# Reading the interface between a nanobody and a TCTP domain

The starting design is a 116-residue nanobody (VHH) that sits against a strand and a loop of a TCTP domain-containing protein from Sporadotrichida. Every structure and binding effect described here is computed, not measured.

Target sequence: MRVYKDIISGDEMVSDSYPNVLLFEDACLEVKSRLISKNANDDYGIGSNDEEGDGTVDDNSVNVIDIVDSFNLQEITLSKAEWTAYIKTYLPKIKKHLESTGRADRIPVFQKGATALFKHLLEKFDEVQIFAGKGFDVEAGYAYCYYKEQTDAGPTFFYFHDGLREEKF

Starting nanobody: QVQLQESGGGLVQPGGSLRLSCAASGDIFSLKRMGWYRQSPGKQRELVATISNTGIKMHVYSVKGRFTISRENAKNAWYLQMNSLKPEDTGVYYCHARGYDDSDSWGQGTQVTVSS

Co-folded model of the target and the binder:
């Protein structure tokens, strides 16, 4: 199994154990997720009700996105303007990483593909959920997701692929 | 080597507002980002909001439209404006700072209680 770590934070963002494909000149890692059922909390507070759990919202079960749960991703909110400002600082860091790792010849291809992913996410921005890695580094890469189809088992995730590094377990 | 002190917590009714303040002293030029965490009874400490030294803000989704982090460079302080407070916002709020060396500094915490 290979784990994808963020090049800036080192946070684990996803793994190759999920169905995935590369898009936009390999600048986008697209990953399929599924909703799973999980206990929300320990069983303190509201005791078990043999009859009816009426009036309590805490039934010890919630649906979560498998990738978000597995990698402790944290849902965040940014305005379109805040996200655009973030991207203007983030993509140059990926370029610098390509230079420092001897892949400067990929930079034109990366810039084309990353621009395509940026435009795609911007078009879908009102539908996109954004997640930070567990370390909450605002300068690092995020995970982005939305439902391509209402019948999907979970939302489709998108990552700037050049902002990730693989590490074998 | 950075000391953080919170203020502004208290008791408030649902729908009310509070403004938390964090003052930093010591080696403040070593900080790359600042923020607020909270801990509800029986739960783990969780992020609420963070702001970088360049002004990039991030809020957790659960506080969307209600909480706003800000900072005042002249006072080496950052703030959490909390509006439309709900009972689930009850907890101890900690200010936080992370240095360029990846060290973390924490305040002592201030209690926020939202009760009807």
């Amino acid at each position: 199994m290979r784990v994808y770590k963020d090049i800036i934070s080192g946070d684990e963002m996803v793994s190759d154990s999920y169905p995935n494909v590369l898009l936009f000149e390999d600048a986008c890692l697209e990953v399929k997720s599924r909703l799973i059922s999980k206990n929300a909390n320990d069983d303190y507070g509201i005791g078990s009700n043999d009859e009816e759990g009426d009036g309590t919202v805490d039934d010890n079960s919630v649906n979560v996105i498998d990738i978000v749960d597995s990698f402790n991703l944290q849902e965040i909110t940014l305005s379109k303007a805040e996200w655009t400002a973030y991207i203007k600082t983030y993509l140059p860091k990926i370029k610098k990483h390509l230079e420092s790792t001897g892949r400067a010849d990929r930079i034109p291809v990366f810039q084309k593909g990353a621009t395509a992913l940026f435009k795609h996410l911007l078009e879908k921005f009102d539908e996109v959920q954004i997640f930070a890695g567990k370390g909450f580094d605002v300068e690092a890469g995020y995970a982005y997701c939305y439902y391509k189809e209402q019948t999907d088992a979970g939302p489709t995730f998108f990552y700037f692929h050049d902002g990730l590094r693989e590490e074998k377990f | 080597q950075v000391q953080l002190q919170e203020s502004g917590g208290g008791l408030v009714q649902p729908g009310g507002s509070l403004r938390l303040s964090c003052a930093a002293s010591g080696d403040i030029f070593s900080l790359k980002r600042m923020g607020w965490y909270r801990q509800s009874p029986g739960k783990q400490r969780e992020l609420v909001a963070t702001i970088s030294n360049t002004g990039i803000k991030m809020h957790v989704y659960s506080v969307k439209g209600r909480f706003t982090i800000s900072r005042e460079n002249a006072k080496n302080a950052w703030y959490l404006q909390m509006n439309s407070l709900k009972p689930e916002d009850t907890g101890v709020y900690y200010c936080h700072a992370r240095g360029y060396d990846d060290s973390d500094s924490w305040g002592q915490g201030t209690q926020v209680t939202v009760s009807s």

Numbering runs sequentially along each chain, without an antibody scheme. Binder His59 and Tyr61 form backbone hydrogen bonds with Thr77 and Glu75 in the target's strand. Binder Leu47, Thr50 and Met58 cover a hydrophobic patch around the target loop's Phe136 and Val138, while binder Arg33 forms a salt bridge with target Asp137. Each mutant is compared with the parent sequence, meaning the best design so far.

## 1. p.His59Asn

There is reason to expect that p.His59Asn makes binding much weaker. Binder His59, in CDR2, pairs its backbone with target Thr77. Asparagine could in principle do the same, yet the mutant cannot be placed reliably, so that bond alone does not explain the loss. Histidine stays.

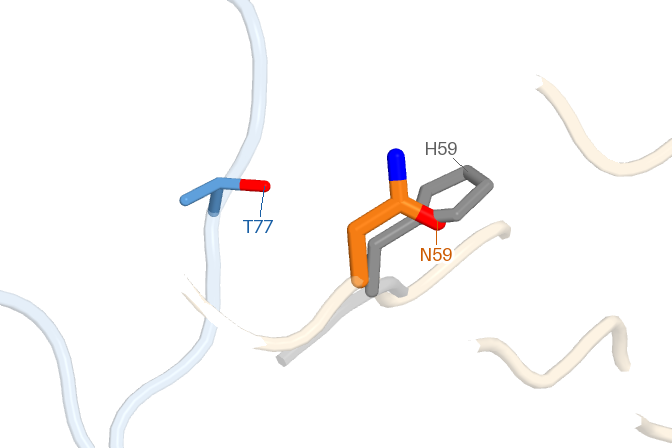
The p.His59Asn swap beside target Thr77, with the old side chain gray, the new one orange and the target blue. Throughout, dashed lines are the polar contacts of just the one model drawn; the text goes by what most predictions agree on, which may be fewer bonds.

## 2. p.Ser52Arg

After p.Ser52Arg, predicted binding deteriorates sharply. Binder Ser52 in CDR2 only grazes target Val138, and the mutant has no dependable docking position. A long, positive side chain may fit poorly here, and the swap is dropped.

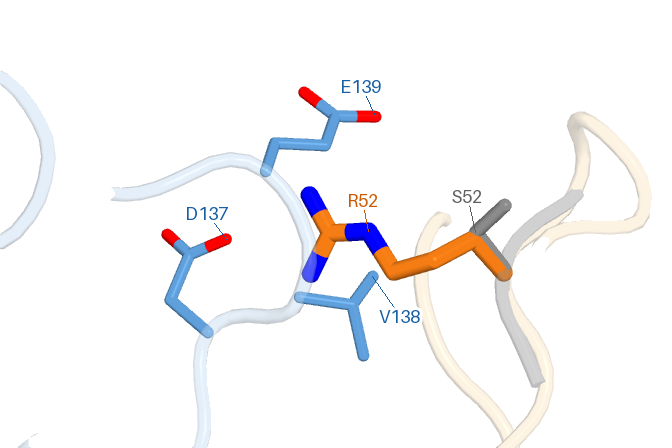
The p.Ser52Arg mutant laid onto the earlier pose, with target Asp137, Val138 and Glu139.

## 3. p.Ser52Asp

Taken alone, p.Ser52Asp is predicted to bind more tightly than the parent sequence. The aspartate makes no lasting contact, but the nanobody shifts. Binder Arg33 leaves target Asp137, settles against Val138 and joins binder Lys32 in forming salt bridges to target Glu139, while binder Met58 loses target Phe136. The benefit therefore seems indirect. Asp52 is carried forward.

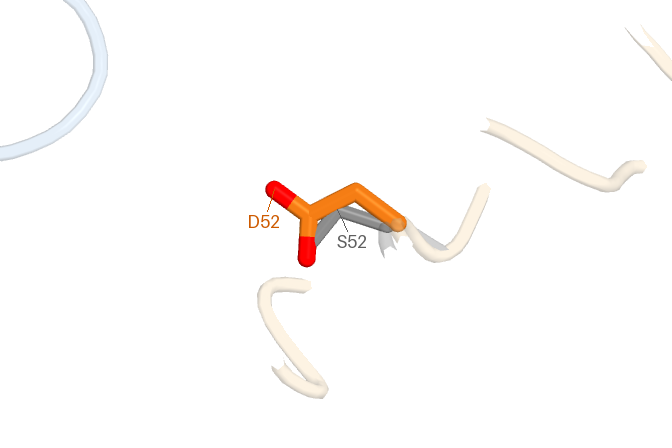
The p.Ser52Asp swap, with the old binder laid onto the new pose and no target residue near enough to draw.

## 4. p.Ile56Arg + p.Met58Phe

Carrying p.Ile56Arg + p.Met58Phe, the nanobody is expected to bind far worse. In the parent sequence, Ile56 rests on the target helix at Glu82 and Ala85, and Met58 meets target Leu78, Val138 and Tyr142. No convincing complex emerges for the mutant. The new charge, the rigid ring or both could disrupt this CDR2 packing, and neither is kept.

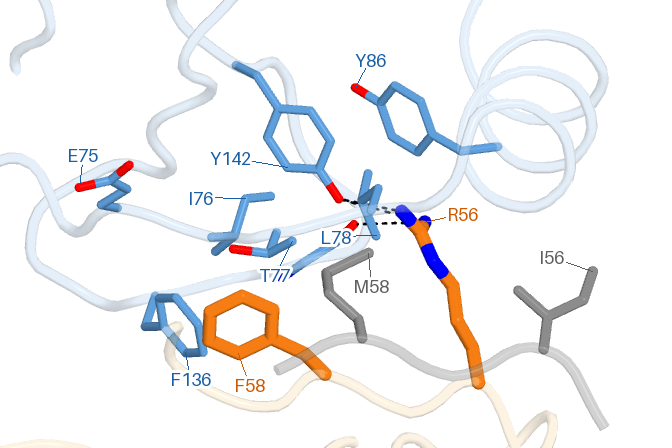
The p.Ile56Arg + p.Met58Phe swaps among target residues including Leu78, Tyr86, Val138 and Tyr142.

## 5. p.Ile56Leu

Relative to the parent sequence, p.Ile56Leu gives a poorer predicted binder. Leucine still touches target Glu82 but trades Ala85 for Tyr86. Moving the side chain's branch point may fit the helix less well in this particular background, so the swap is set aside.

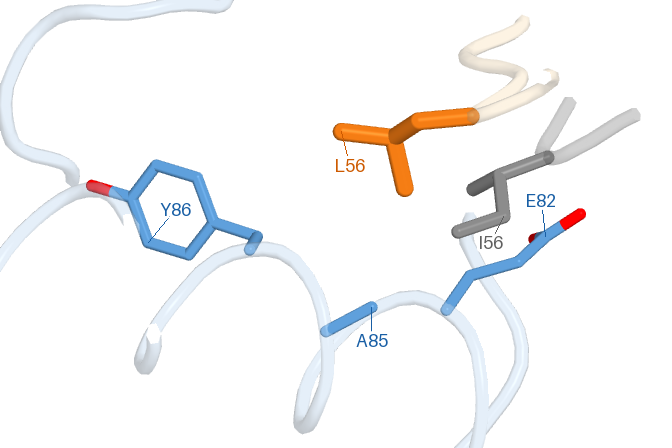
The p.Ile56Leu swap against target Glu82, Ala85 and Tyr86.

## 6. p.Arg33Gln

The p.Arg33Gln form is modelled to grip the target much more tightly. This CDR1 position gives up its salt bridge to target Glu139, stays against Val138 and gains hydrogen bonds to the backbone of Phe136 and Val138. A shorter, neutral amide, able to both donate and accept hydrogen bonds, plausibly suits that backbone better.

The nanobody also moves, bringing its Lys32, Thr50 and Asp52 to target Asp137, Phe136 and Val138, respectively. Binder Arg98 loses a salt bridge to target Asp137, and binder Asp102 escapes the like charge of target Glu139. Gln33 joins the parent sequence.

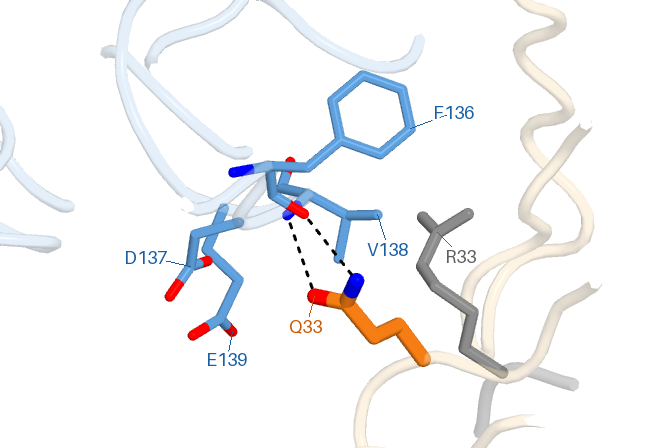
The p.Arg33Gln swap beside target Phe136, Asp137, Val138 and Glu139.

## 7. p.Asp52Tyr + p.Ile56Gly

There is reason to expect much weaker binding from p.Asp52Tyr + p.Ile56Gly. In the parent sequence, Asp52 lies against target Val138, and Ile56 covers target Glu82, Ala85 and Tyr86. The mutant's placement is uncertain. Tyrosine may crowd the loop and glycine removes the side chain facing the helix, but their effects cannot be separated. Both are discarded.

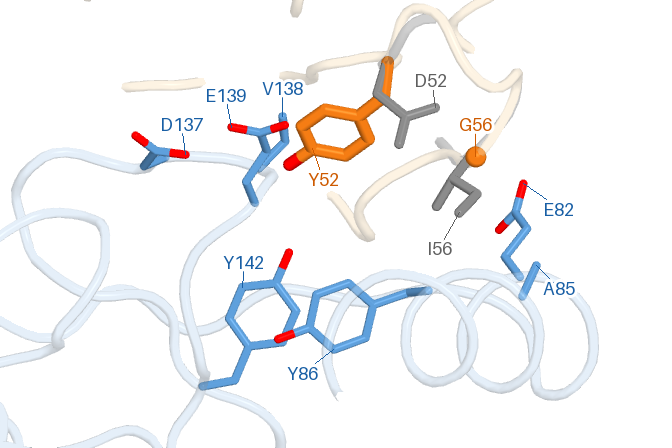
The p.Asp52Tyr + p.Ile56Gly mutant laid onto the earlier pose, near target residues including Glu82, Tyr86 and Val138.

## 8. p.Lys32Asn + p.Gln33Trp

Computed binding deteriorates greatly after p.Lys32Asn + p.Gln33Trp. The swaps remove the charge that pairs with target Asp137 and Glu139 and the amide that bonds to the loop's backbone. Either loss, or tryptophan's bulk, could explain why no trustworthy arrangement is found. The parent sequence stands.

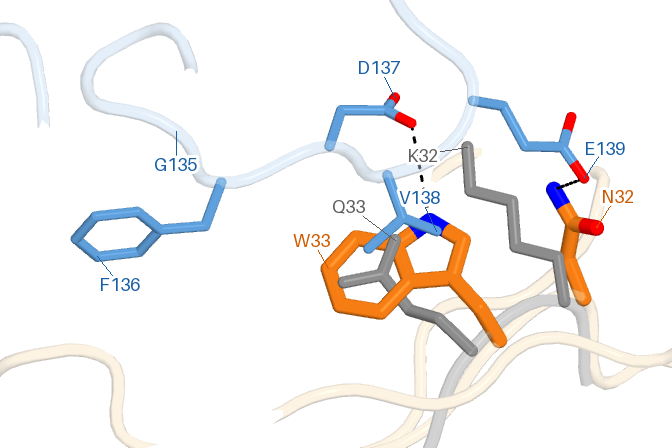
The p.Lys32Asn + p.Gln33Trp swaps along target Gly135 through Glu139.

## 9. p.Gly55Arg + p.Asp102Ser

The p.Gly55Arg + p.Asp102Ser mutant is predicted to bind less tightly than the parent sequence. Binder position 55 has no persistent target contact either way, and Ser102 removes a CDR3 negative charge near target Asp137, which might seem helpful. The contacts do not explain the decline, and the pair is dropped.

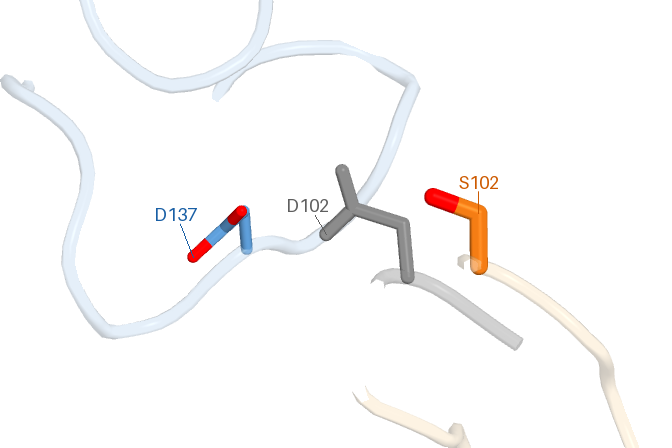
The p.Asp102Ser swap near target Asp137.

## 10. p.Thr54Ser + p.Ile56Leu

Carrying p.Thr54Ser + p.Ile56Leu, the nanobody is expected to bind better. Binder position 54 has no stable contact before or after, while position 56 keeps target Tyr86 and exchanges Glu82 and Ala85 for Thr89 and Val138, spanning helix and loop. Binder Tyr37 and Met58 gain target Phe136 and Ala132, respectively. In return, binder Lys32 loses its salt bridges, Thr50 loosens from target Phe136, and Asp52 nears the like-charged target Glu139.

Leucine alone fared worse in mutant 5, so its value may depend on Ser54 or Gln33, or Ser54 may supply the gain. Both swaps are carried forward.

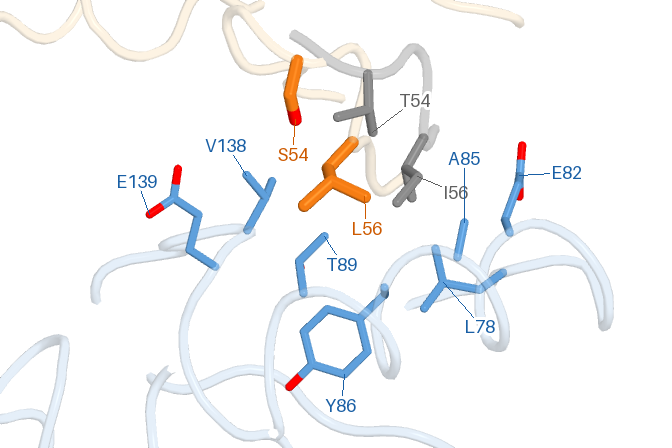
The p.Thr54Ser + p.Ile56Leu swaps near target residues including Tyr86, Thr89 and Val138.

## 11. p.Thr50Trp + p.Arg98Lys

Relative to the parent sequence, p.Thr50Trp + p.Arg98Lys makes a far poorer predicted binder. Binder Thr50 skims target Phe136 and Val138, and binder Arg98 hydrogen-bonds to the backbone of target Gly135. The mutant does not dock convincingly, perhaps because tryptophan is too large or lysine too short. Neither is retained.

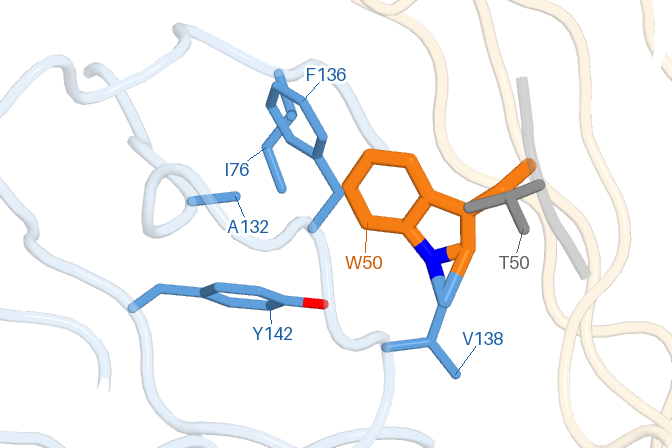
The p.Thr50Trp swap among target Ile76, Ala132, Phe136, Val138 and Tyr142.

## 12. p.Thr50Val

The p.Thr50Val form is modelled to grip less tightly. With a methyl replacing the hydroxyl, this CDR2 residue presses on target Val138, while binder Leu56 leaves Val138 for Ala85. That exchange may cost more than it gains, even with binder Lys32 pairing again with target Asp137. Threonine stays.

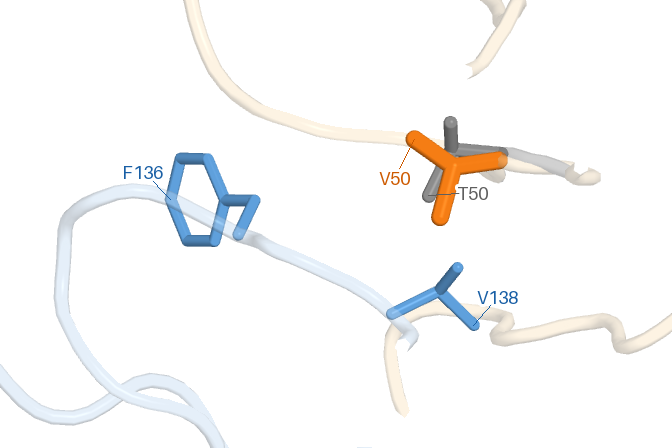
The p.Thr50Val swap beside target Phe136 and Val138.

## 13. p.Arg98Leu

We can expect p.Arg98Leu to weaken binding. Leucine has no polar tip to replace the CDR3 arginine's hydrogen bond to target Gly135. Binder Leu56 also loses target Val138, and Met58 loses target Tyr142. These losses apparently outweigh a restored salt bridge from binder Lys32 to target Asp137, and arginine is kept.

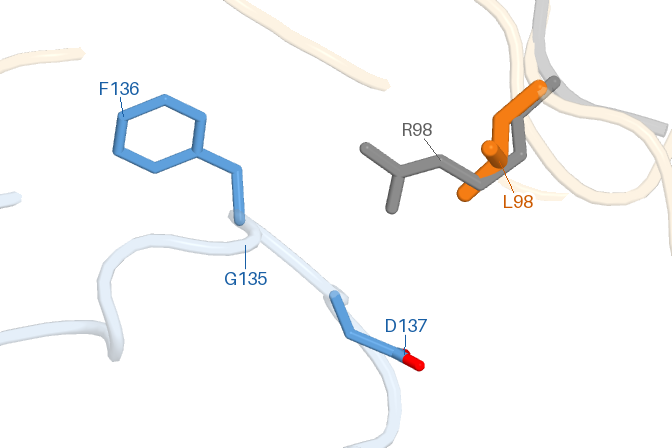
The p.Arg98Leu swap near target Gly135, Phe136 and Asp137.

## 14. p.Gln33Tyr

Predicted binding falls steeply after p.Gln33Tyr. Tyrosine lies against target Asp137 and Val138 and keeps the hydrogen bond to Phe136, but loses the one to Val138. Binder Thr50 gains target Val138, whereas Leu56 loses target Thr89 and Val138, and Met58 loses target Ala132. The ring probably unsettles the surrounding fit, and glutamine stays.

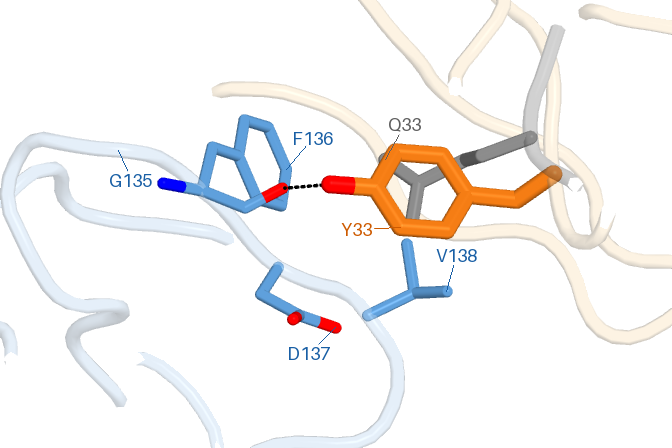
The p.Gln33Tyr swap along target Gly135 through Val138.

## 15. p.Lys57Tyr

Taken alone, p.Lys57Tyr is predicted to bind about as tightly as the parent sequence. Binder Lys57 in CDR2 only brushes target Leu78, Glu82 and Val138, whereas tyrosine leans on Glu82 and hydrogen-bonds to it. The added contact brings no clear advantage, and the swap is not adopted.

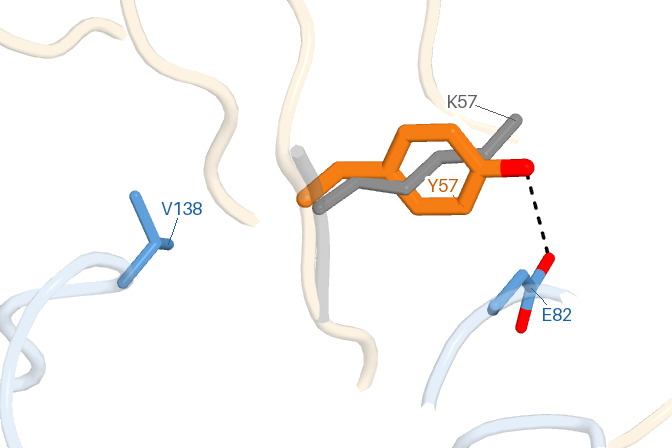
The p.Lys57Tyr swap with target Glu82 and Val138.

## What this target wants from a binder

The best design carries p.Arg33Gln + p.Ser52Asp + p.Thr54Ser + p.Ile56Leu. It is predicted to bind far better than the start, with a confidently modelled interface.

Final sequence: QVQLQESGGGLVQPGGSLRLSCAASGDIFSLKQMGWYRQSPGKQRELVATIDNSGLKMHVYSVKGRFTISRENAKNAWYLQMNSLKPEDTGVYYCHARGYDDSDSWGQGTQVTVSS

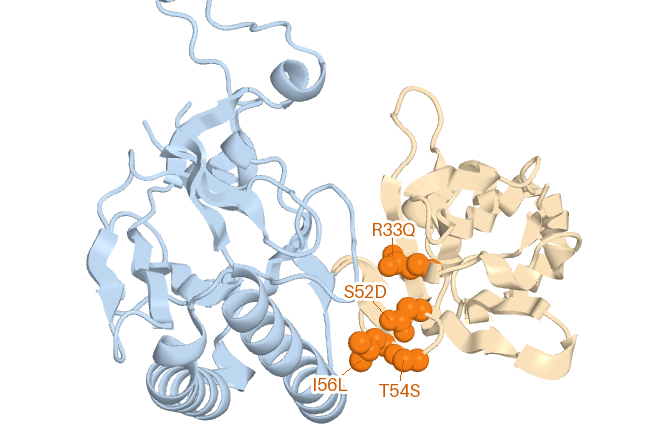
The final complex, with the target pale blue, the binder pale orange and the changed side chains as orange spheres.

The predictions favor hydrogen bonds to the target's backbone around a hydrophobic center. Binder Gln33 and Arg98 supply polar side chains for the loop, while His59 and Tyr61 pair with the strand through their backbones. Binder Tyr37, Leu47 and Met58 provide aromatic and aliphatic surface for the patch around target Phe136, although positions 37 and 47 are never varied. Leu56, accompanied by Ser54, extends the packing to the helix, and position 52 does better with aspartate than with serine or arginine.

The predictions disfavor tyrosine at binder position 33, valine at 50, asparagine at 59 and leucine at 98. Aromatic rings at 50, 52 and 58 also look risky, though they appear only in double mutants. Salt bridges to the acidic loop seem dispensable, since the best design has none, so the predictions put close packing and backbone hydrogen bonds ahead of matching charges.